# Editing a minibinder against a bacterial DUF4276 family protein

The target was a bacterial DUF4276 family protein, possibly a single domain of it: MNKLAILHEGNEKKTHDNELIVMLIQHLGFDEKKVNFYGMRSKSNFYKVNCPEYRSFKESIEIGLVEKVLFILDADSNKNDAIYGGYDNTLKTIRAIIQQLAIENLSQIYIMCDPETKEGYLESLILATIPDDRKCCIEDFLKCSHFESKENHKAILHSIYKIAYPQAPYHFAHHYFDDLKQKLIWLFTP

The starting minibinder was: SSEEEELKKAYEDEVKDKSVPEIEKILSDLKSEAPDITLEHIEAAKDDLDGPEVKKLDAELDELESRFAVYKAVFDKREKEEKAKKKQ

Modelled complex:
Amino acid sequence: MNKLAILHEGNEKKTHDNELIVMLIQHLGFDEKKVNFYGMRSKSNFYKVNCPEYRSFKESIEIGLVEKVLFILDADSNKNDAIYGGYDNTLKTIRAIIQQLAIENLSQIYIMCDPETKEGYLESLILATIPDDRKCCIEDFLKCSHFESKENHKAILHSIYKIAYPQAPYHFAHHYFDDLKQKLIWLFTP
Amino acid sequence: SSEEEELKKAYEDEVKDKSVPEIEKILSDLKSEAPDITLEHIEAAKDDLDGPEVKKLDAELDELESRFAVYKAVFDKREKEEKAKKKQ
Repeated sequence: MNKLAILHEGNEKKTHDNELIVMLIQHLGFDEKKVNFYGMRSKSNFYKVNCPEYRSFKESIEIGLVEKVLFILDADSNKNDAIYGGYDNTLKTIRAIIQQLAIENLSQIYIMCDPETKEGYLESLILATIPDDRKCCIEDFLKCSHFESKENHKAILHSIYKIAYPQAPYHFAHHYFDDLKQKLIWLFTP
Repeated sequence: SSEEEELKKAYEDEVKDKSVPEIEKILSDLKSEAPDITLEHIEAAKDDLDGPEVKKLDAELDELESRFAVYKAVFDKREKEEKAKKKQ
């Protein structure tokens, strides 16, 4: 029975976000099989403490199995493209959830974003690790391509990154990964 | 469901005669309201996780989220159409 938990915005199925987190855990020398991943499916569900997606996690807390929890949410945007978007709003609201669940002493939070703008999601963090001139080229392509969905943007960025940087794992030495690394080191450290 | 389609249509009708800037302001207002209702929901859940106040706030959040999604779709479509006209 696993005593470590990660809650994330994905579903129960394998996602690109889950894949990167697992690769980073392995990069740090930890065993990802010691962590239970709980897919919340959306930020909206994260904010509804009585939603079905919380049920399994809350049961694990109630029987005392969970020792450490890492909450991973996307910042999204401060603009009107996401109703719950914004780094500060996301942090404030998830802190209130942690308090409601009475797990403050077990929990840490990581908000996926471009560290400079405090906006976006996993692919924004990845894109931020690319030199500025190449970053601008990729951003211009996404803008002029008129692809409309977040999922299309995420798939494109993931593919570009794998082709441009075929070394596995990702460029995890970049200092923009330091905060996420520290949260994962904390998670796996008794 | 047909209830979801009927509701979507009703929300589309609410903004059908509004300009792109007017819809943008409505989206901004909804976005500014959502955190307060969310925190109220979380606070109410401390007293009774499945109580009537939590259910009321769940319904309010669902309505807010549905309005935002529909208005955002209308906003995006019209903003795209205005860009296409300028290209001509």

All structures and binding outcomes here were computed, and none was measured experimentally.

Candidate 1. P35H + K87A was predicted to weaken binding sharply, leaving the starting design as the incumbent. Pro35, in the binder's second helix, had rested against target Asn89, whereas Lys87, in the third helix, had no lasting contact. The candidate could not be placed reliably on the target. A poorly fitting histidine ring seemed the likelier cause, although the edits were not tested separately.

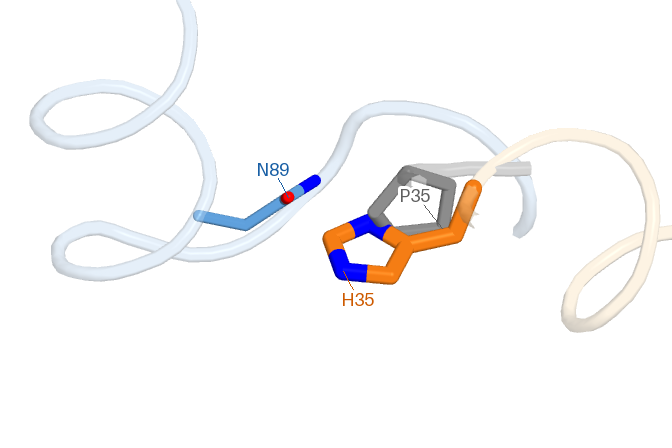
P35H near target Asn89, with the old side chain in gray, the new one in orange and the target in blue. In every panel, a dashed line is a polar contact in that particular model; the discussion ignores those that don't recur across predictions.

Candidate 2. I26L + L39M + L49I + L61I was predicted to strengthen binding, and all four edits were carried forward. Binder Met39 lay against target Ala96, where leucine had met Lys92. In the binder's loop, Ile49 kept the contacts with target Val49 and Asn50. Ile61 only grazed target Lys48 and Tyr84, and position 26 stayed off the interface. Binder Lys31 lost a hydrogen bond to target Asn78, and Ile42 lost touch with target Gln100. Reshaped hydrophobic side chains may have fitted better, but the contacts offered no clear explanation.

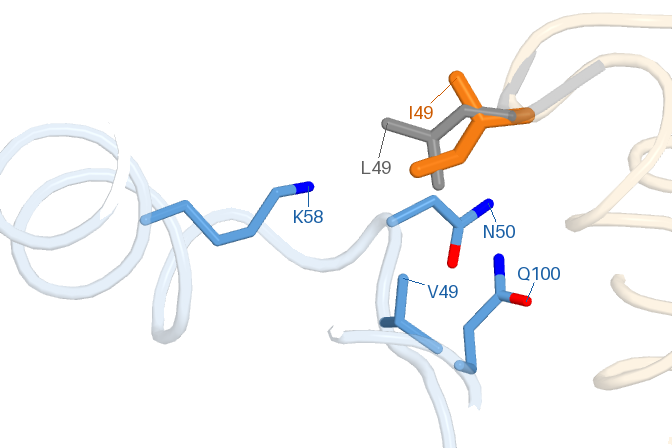
L49I beside target Val49, Asn50, Lys58 and Gln100.

Candidate 3. With L27M + I61W, binding was predicted to weaken greatly, and the incumbent stayed. Binder Leu27 had leaned on target Asn80, and Ile61 had sat at the edge of target Lys48 and Tyr84. No dependable binding arrangement emerged. Tryptophan may have been too bulky, since a light contact need not mean spare room, though methionine could also have contributed.

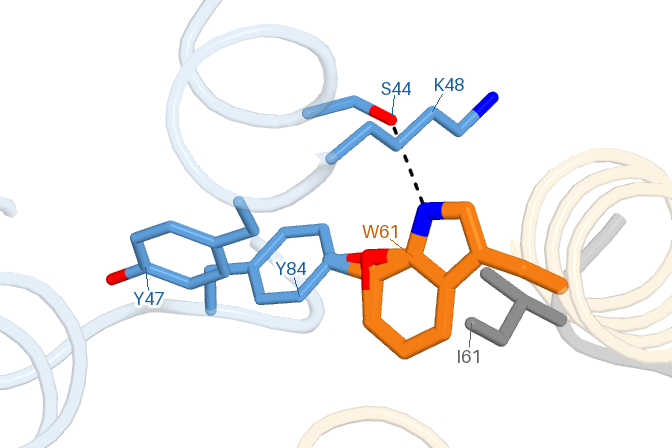
I61W among target Ser44, Tyr47, Lys48 and Tyr84.

Candidate 4. I49P + I61D was predicted to weaken binding severely and was dropped. Binder Ile49 had touched target Val49 and Asn50, but the new complex was too uncertain to interpret. Proline restricts a loop's backbone, while aspartate at 61 put a charge with little liking for helices in a hydrophobic residue's place. Either could have done harm, even with the positive target Lys48 near the aspartate.

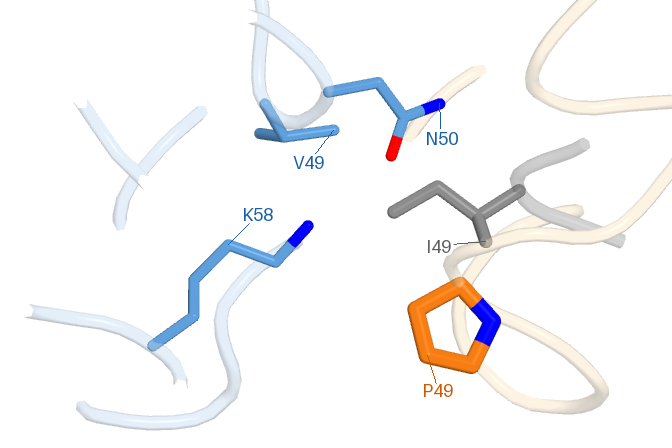
I49P near target Val49, Asn50 and Lys58.

Candidate 5. The single edit A34N was predicted to weaken binding drastically and was not kept. Binder Ala34 had nestled against target Ile83 and Tyr84, and with asparagine the binder found no convincing position. A larger, polar side chain probably fitted badly where a methyl group had let the second helix approach these hydrophobic residues.

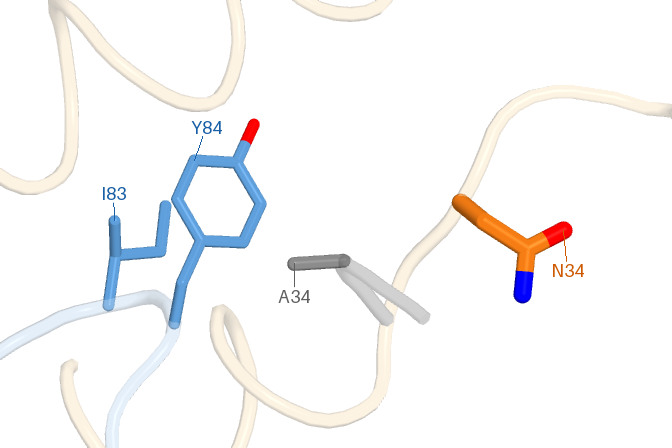
A34N laid onto the incumbent's pose, with target Ile83 and Tyr84.

Candidate 6. H41E + D58T was predicted to weaken binding, so the incumbent stood. Binder His41 had lain against target Lys48, and Asp58 had hydrogen-bonded to target Asn50. The binder now sat differently, with Glu41 lacking a steady partner and Thr58 just brushing target Phe147. Placing an acid near a lysine thus produced no salt bridge, and the loss of either original contact may have prompted the move.

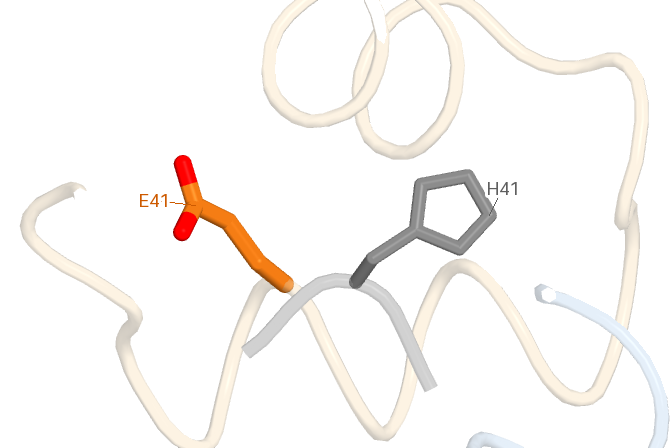
H41E with the old binder laid onto the new pose and no target residue near enough to draw.

Candidate 7. H41N + I49P left predicted binding essentially unchanged and was not adopted. Binder Asn41 gave up the contact with target Lys48, while the backbone of Pro49 hydrogen-bonded to target Asn50. New packing of binder Met39 on target Thr93, and of Ile42 and Ala45 on target Gln100, may have compensated. Because proline was tolerated here, aspartate at 61 became the stronger suspect in candidate 4.

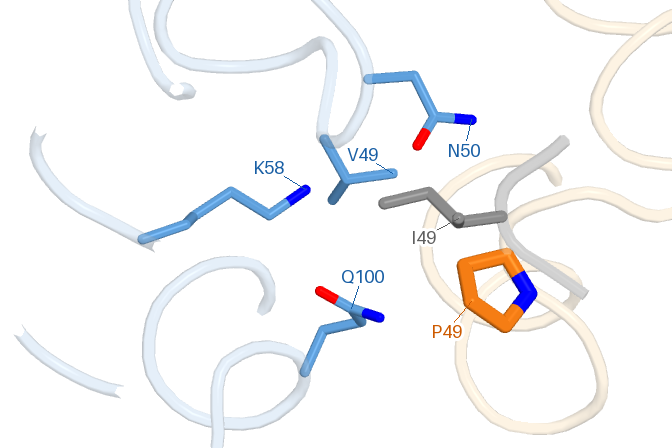
I49P with target Val49, Asn50, Lys58 and Gln100.

Candidate 8. On its own, P35Q was predicted to strengthen binding, giving a new incumbent. Binder Gln35 preserved the contact with target Asn89 and added a hydrogen bond to Thr93. Met39 also reached target Lys92, Lys31 exchanged some contacts along the target's Asn78 to Gly85 stretch, and Ala34 drew away from target Tyr84. The flexible amide plausibly helped by reaching a polar partner that proline could not. Removing proline may also have eased the helix, but that had not sufficed in candidate 1, which carried histidine here.

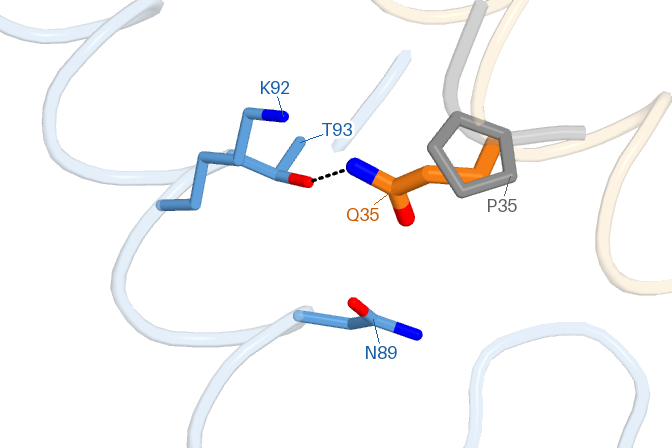
P35Q beside target Asn89, Lys92 and Thr93.

Candidate 9. Predicted binding held about level with E24R + S28V + H41Y + F68Y, and the incumbent remained. Binder Tyr41 did what histidine did in the incumbent, touching target Lys48 and Val49 and hydrogen-bonding to the Val49 backbone. Tyr68 gained a hydrogen bond to the backbone of target Asn80, but Arg24 lost its position's bond to that residue and Val28 lost a faint contact with it. Among other shifts, binder Asp58 traded its bond to target Asn50 for a salt bridge with Lys48. Gains and losses apparently cancelled.

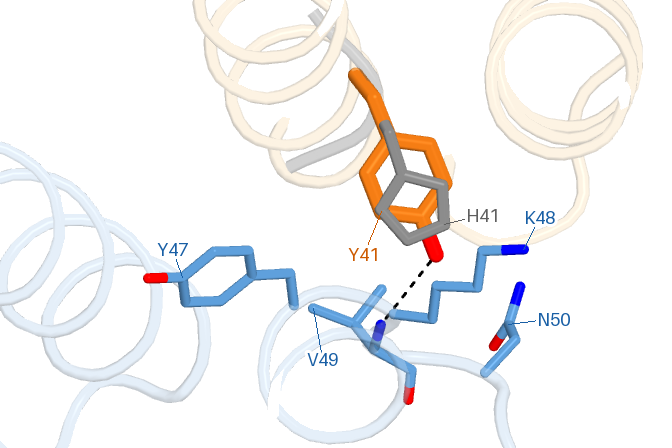
H41Y alongside target Tyr47, Lys48, Val49 and Asn50.

Candidate 10. K31W + E65Y was predicted to weaken binding by a wide margin and was discarded. Binder Lys31 had donated hydrogen bonds to the backbone of target Ser77, Asn78, Lys79 and Gly85. Glu65 had bonded to target Ser44 and Tyr84 and formed a salt bridge with Lys48. Bulky, neutral aromatics probably could not reproduce these networks, and no trustworthy complex was obtained. The share of each edit was unknown.

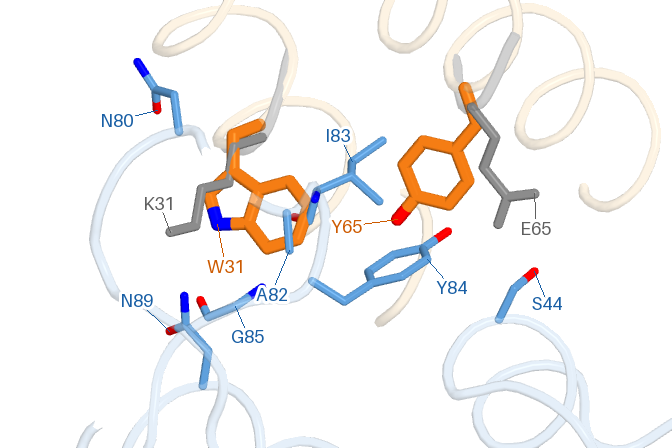
K31W + E65Y laid onto the incumbent's pose, with target Ser44, Asn80, Ile83, Tyr84 and Gly85 among the residues drawn.

Candidate 11. For M39K + D76L, the prediction was much weaker binding, and neither edit was retained. Binder Met39 had lain across target Lys92 and Ala96, while Asp76 had no regular partner. The candidate's placement was unresolved. Lysine at 39 would have brought a positive charge to a hydrophobic contact beside target Lys92, a plausible cause, although an effect of Leu76 could not be excluded.

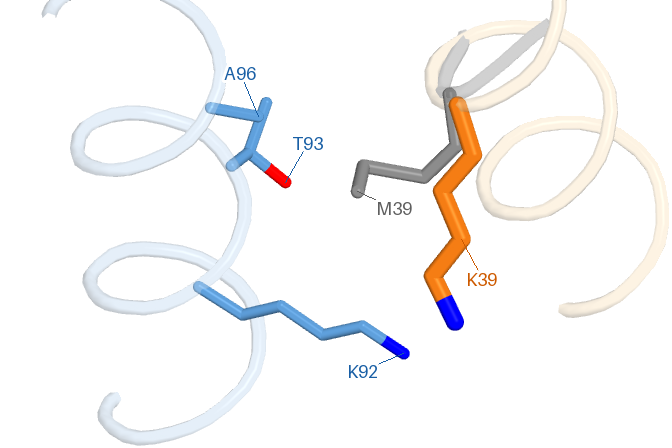
M39K laid onto the incumbent's pose, near target Lys92, Thr93 and Ala96.

Candidate 12. I37T + D58N was predicted to strengthen binding, and this candidate became the incumbent. Binder Asn58 hydrogen-bonded to target Asn50 as aspartate had, so that bond needed no negative charge. Position 37 had no steady target contact before or after, and binder Ala34 regained its packing against target Tyr84. These small differences did not clearly explain the gain or show which edit produced it.

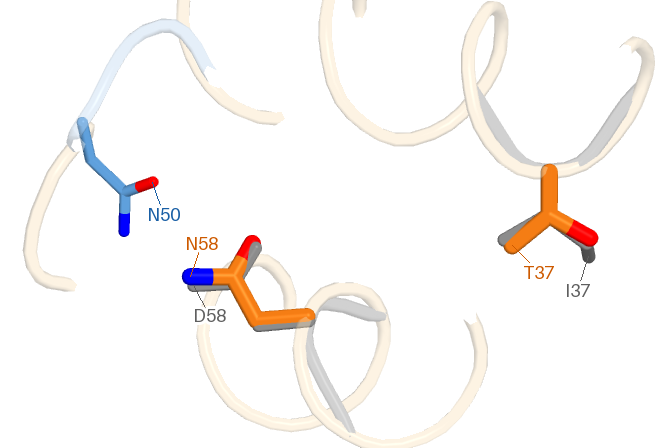
I37T + D58N with target Asn50.

Candidate 13. L27V + D62G + E65M + K72P was predicted to weaken binding heavily and was set aside. Binder Asp62 and Glu65 had both formed salt bridges with target Lys48, Leu27 had touched target Asn80, and Lys72 had met target Asn80 and Asp81. No credible pose remained. The edits removed both acids and put glycine and proline into the third helix, so lost charge pairing and a destabilized helix were both reasonable explanations.

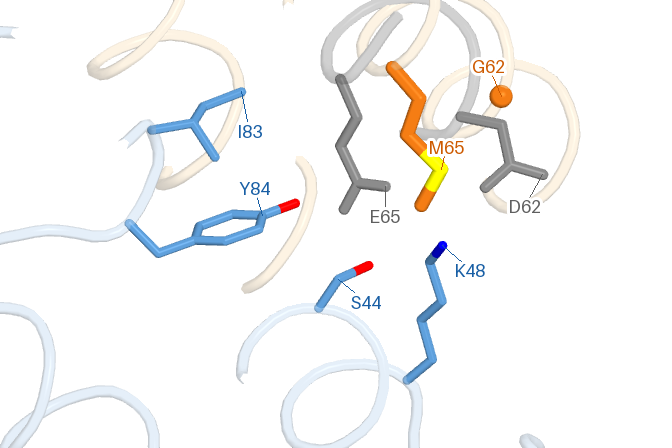
D62G + E65M laid onto the incumbent's pose, with target Ser44, Lys48, Ile83 and Tyr84.

Candidate 14. A45M + F68I brought a steep predicted weakening of binding, and the incumbent was kept. Binder Ala45 had sat against target Gln100, and the Phe68 ring had covered target Asn80, Ala82 and Ile83. The candidate had no well-defined position on the target. Methionine may have crowded a site suited to alanine, or isoleucine may have failed to replace the broad aromatic surface.

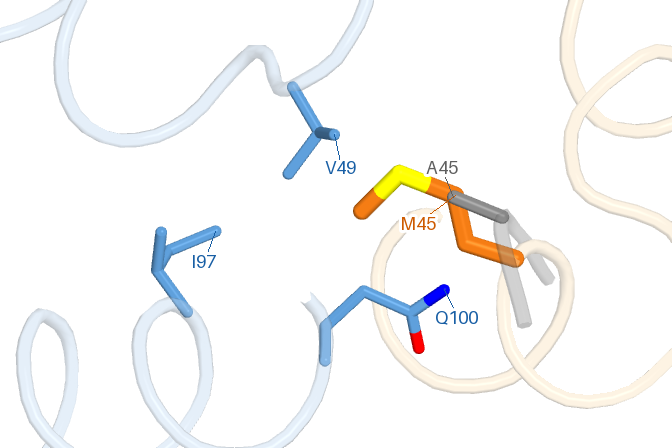
A45M near target Val49, Ile97 and Gln100.

Candidate 15. K31R + I61L made little difference to predicted binding and was not carried forward. Binder Arg31 kept lysine's hydrogen bonds to the target backbone and added one to target Ala82. Leu61 rested on target Lys48, as isoleucine did in the incumbent. Either long, positive donor seemed to suit the target's loop, and the extra bond brought no evident net benefit.

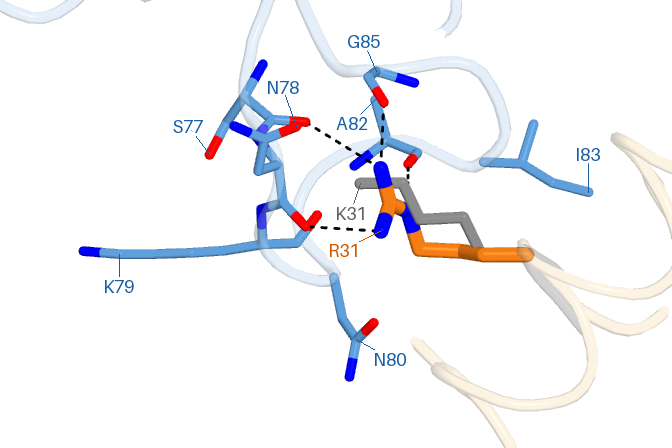
K31R among target Ser77, Asn78, Lys79, Asn80, Ala82, Ile83 and Gly85.

Candidate 16. T38I was predicted to leave binding about the same, so threonine stayed. Binder Ile38 retained the contact with target Tyr47 and also reached Tyr84. Both side chains branch close to the backbone, which suggested that their shared shape served adequately, with or without a hydroxyl group.

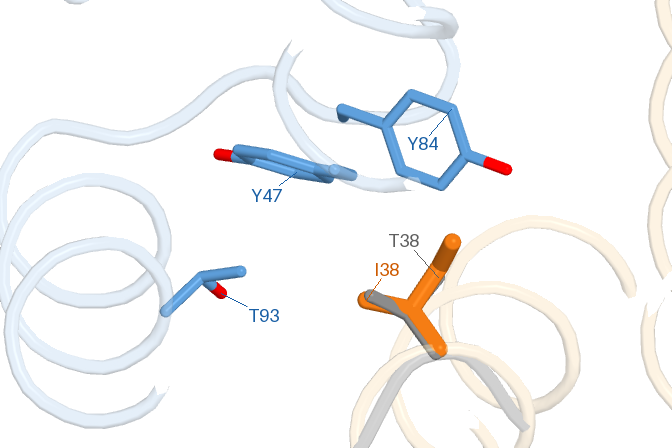
T38I beside target Tyr47, Tyr84 and Thr93.

The best design was candidate 12, predicted to bind far more strongly than the start. It carried I26L + P35Q + I37T + L39M + L49I + D58N + L61I, and its sequence was: SSEEEELKKAYEDEVKDKSVPEIEKLLSDLKSEAQDTTMEHIEAAKDDIDGPEVKKLNAEIDELESRFAVYKAVFDKREKEEKAKKKQ

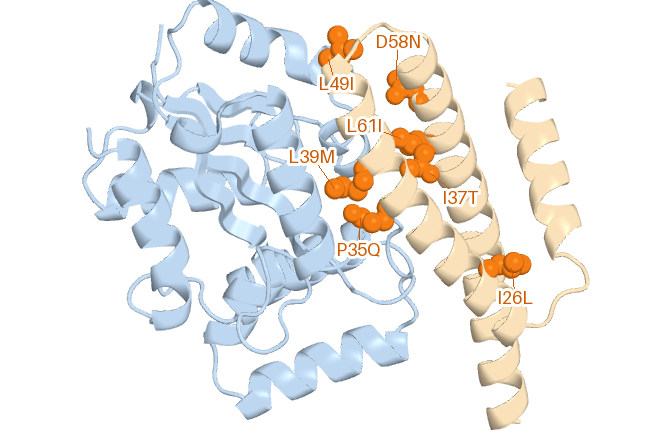
The whole final complex, with the target in pale blue, the binder in pale orange and the side chains that differ from the start as orange spheres.

The predictions favored a binder whose second and third helices met the target's Ser77 to Gly85 loop and its Lys48 region. On the binder, that meant a long, positive donor at 31 (lysine or arginine) for the loop's backbone, a small Ala34 against target Ile83 and Tyr84, and an aromatic ring at 68. Around target Lys48, they favored the acids Asp62 and Glu65, with leucine or isoleucine at 61. Along the target's Asn89 to Gln100 helix, the binder's Gln35 amide was the only individually isolated improvement, and Met39, Ile42 and Ala45 supplied hydrophobic packing. Binder Asn58 gave target Asn50 a neutral hydrogen-bond partner, while positions 38, 41 and 49 tolerated some variation.

The predictions argued most directly against asparagine at binder position 34. With less certainty, because the edits came in combinations, they disfavored aromatics at 31 and 65, histidine at 35, lysine at 39, tryptophan or aspartate at 61, glutamate at 41 with threonine at 58, and methionine at 45 with isoleucine at 68. The same held for removing the acids facing target Lys48 while placing helix breakers in the binder's third helix.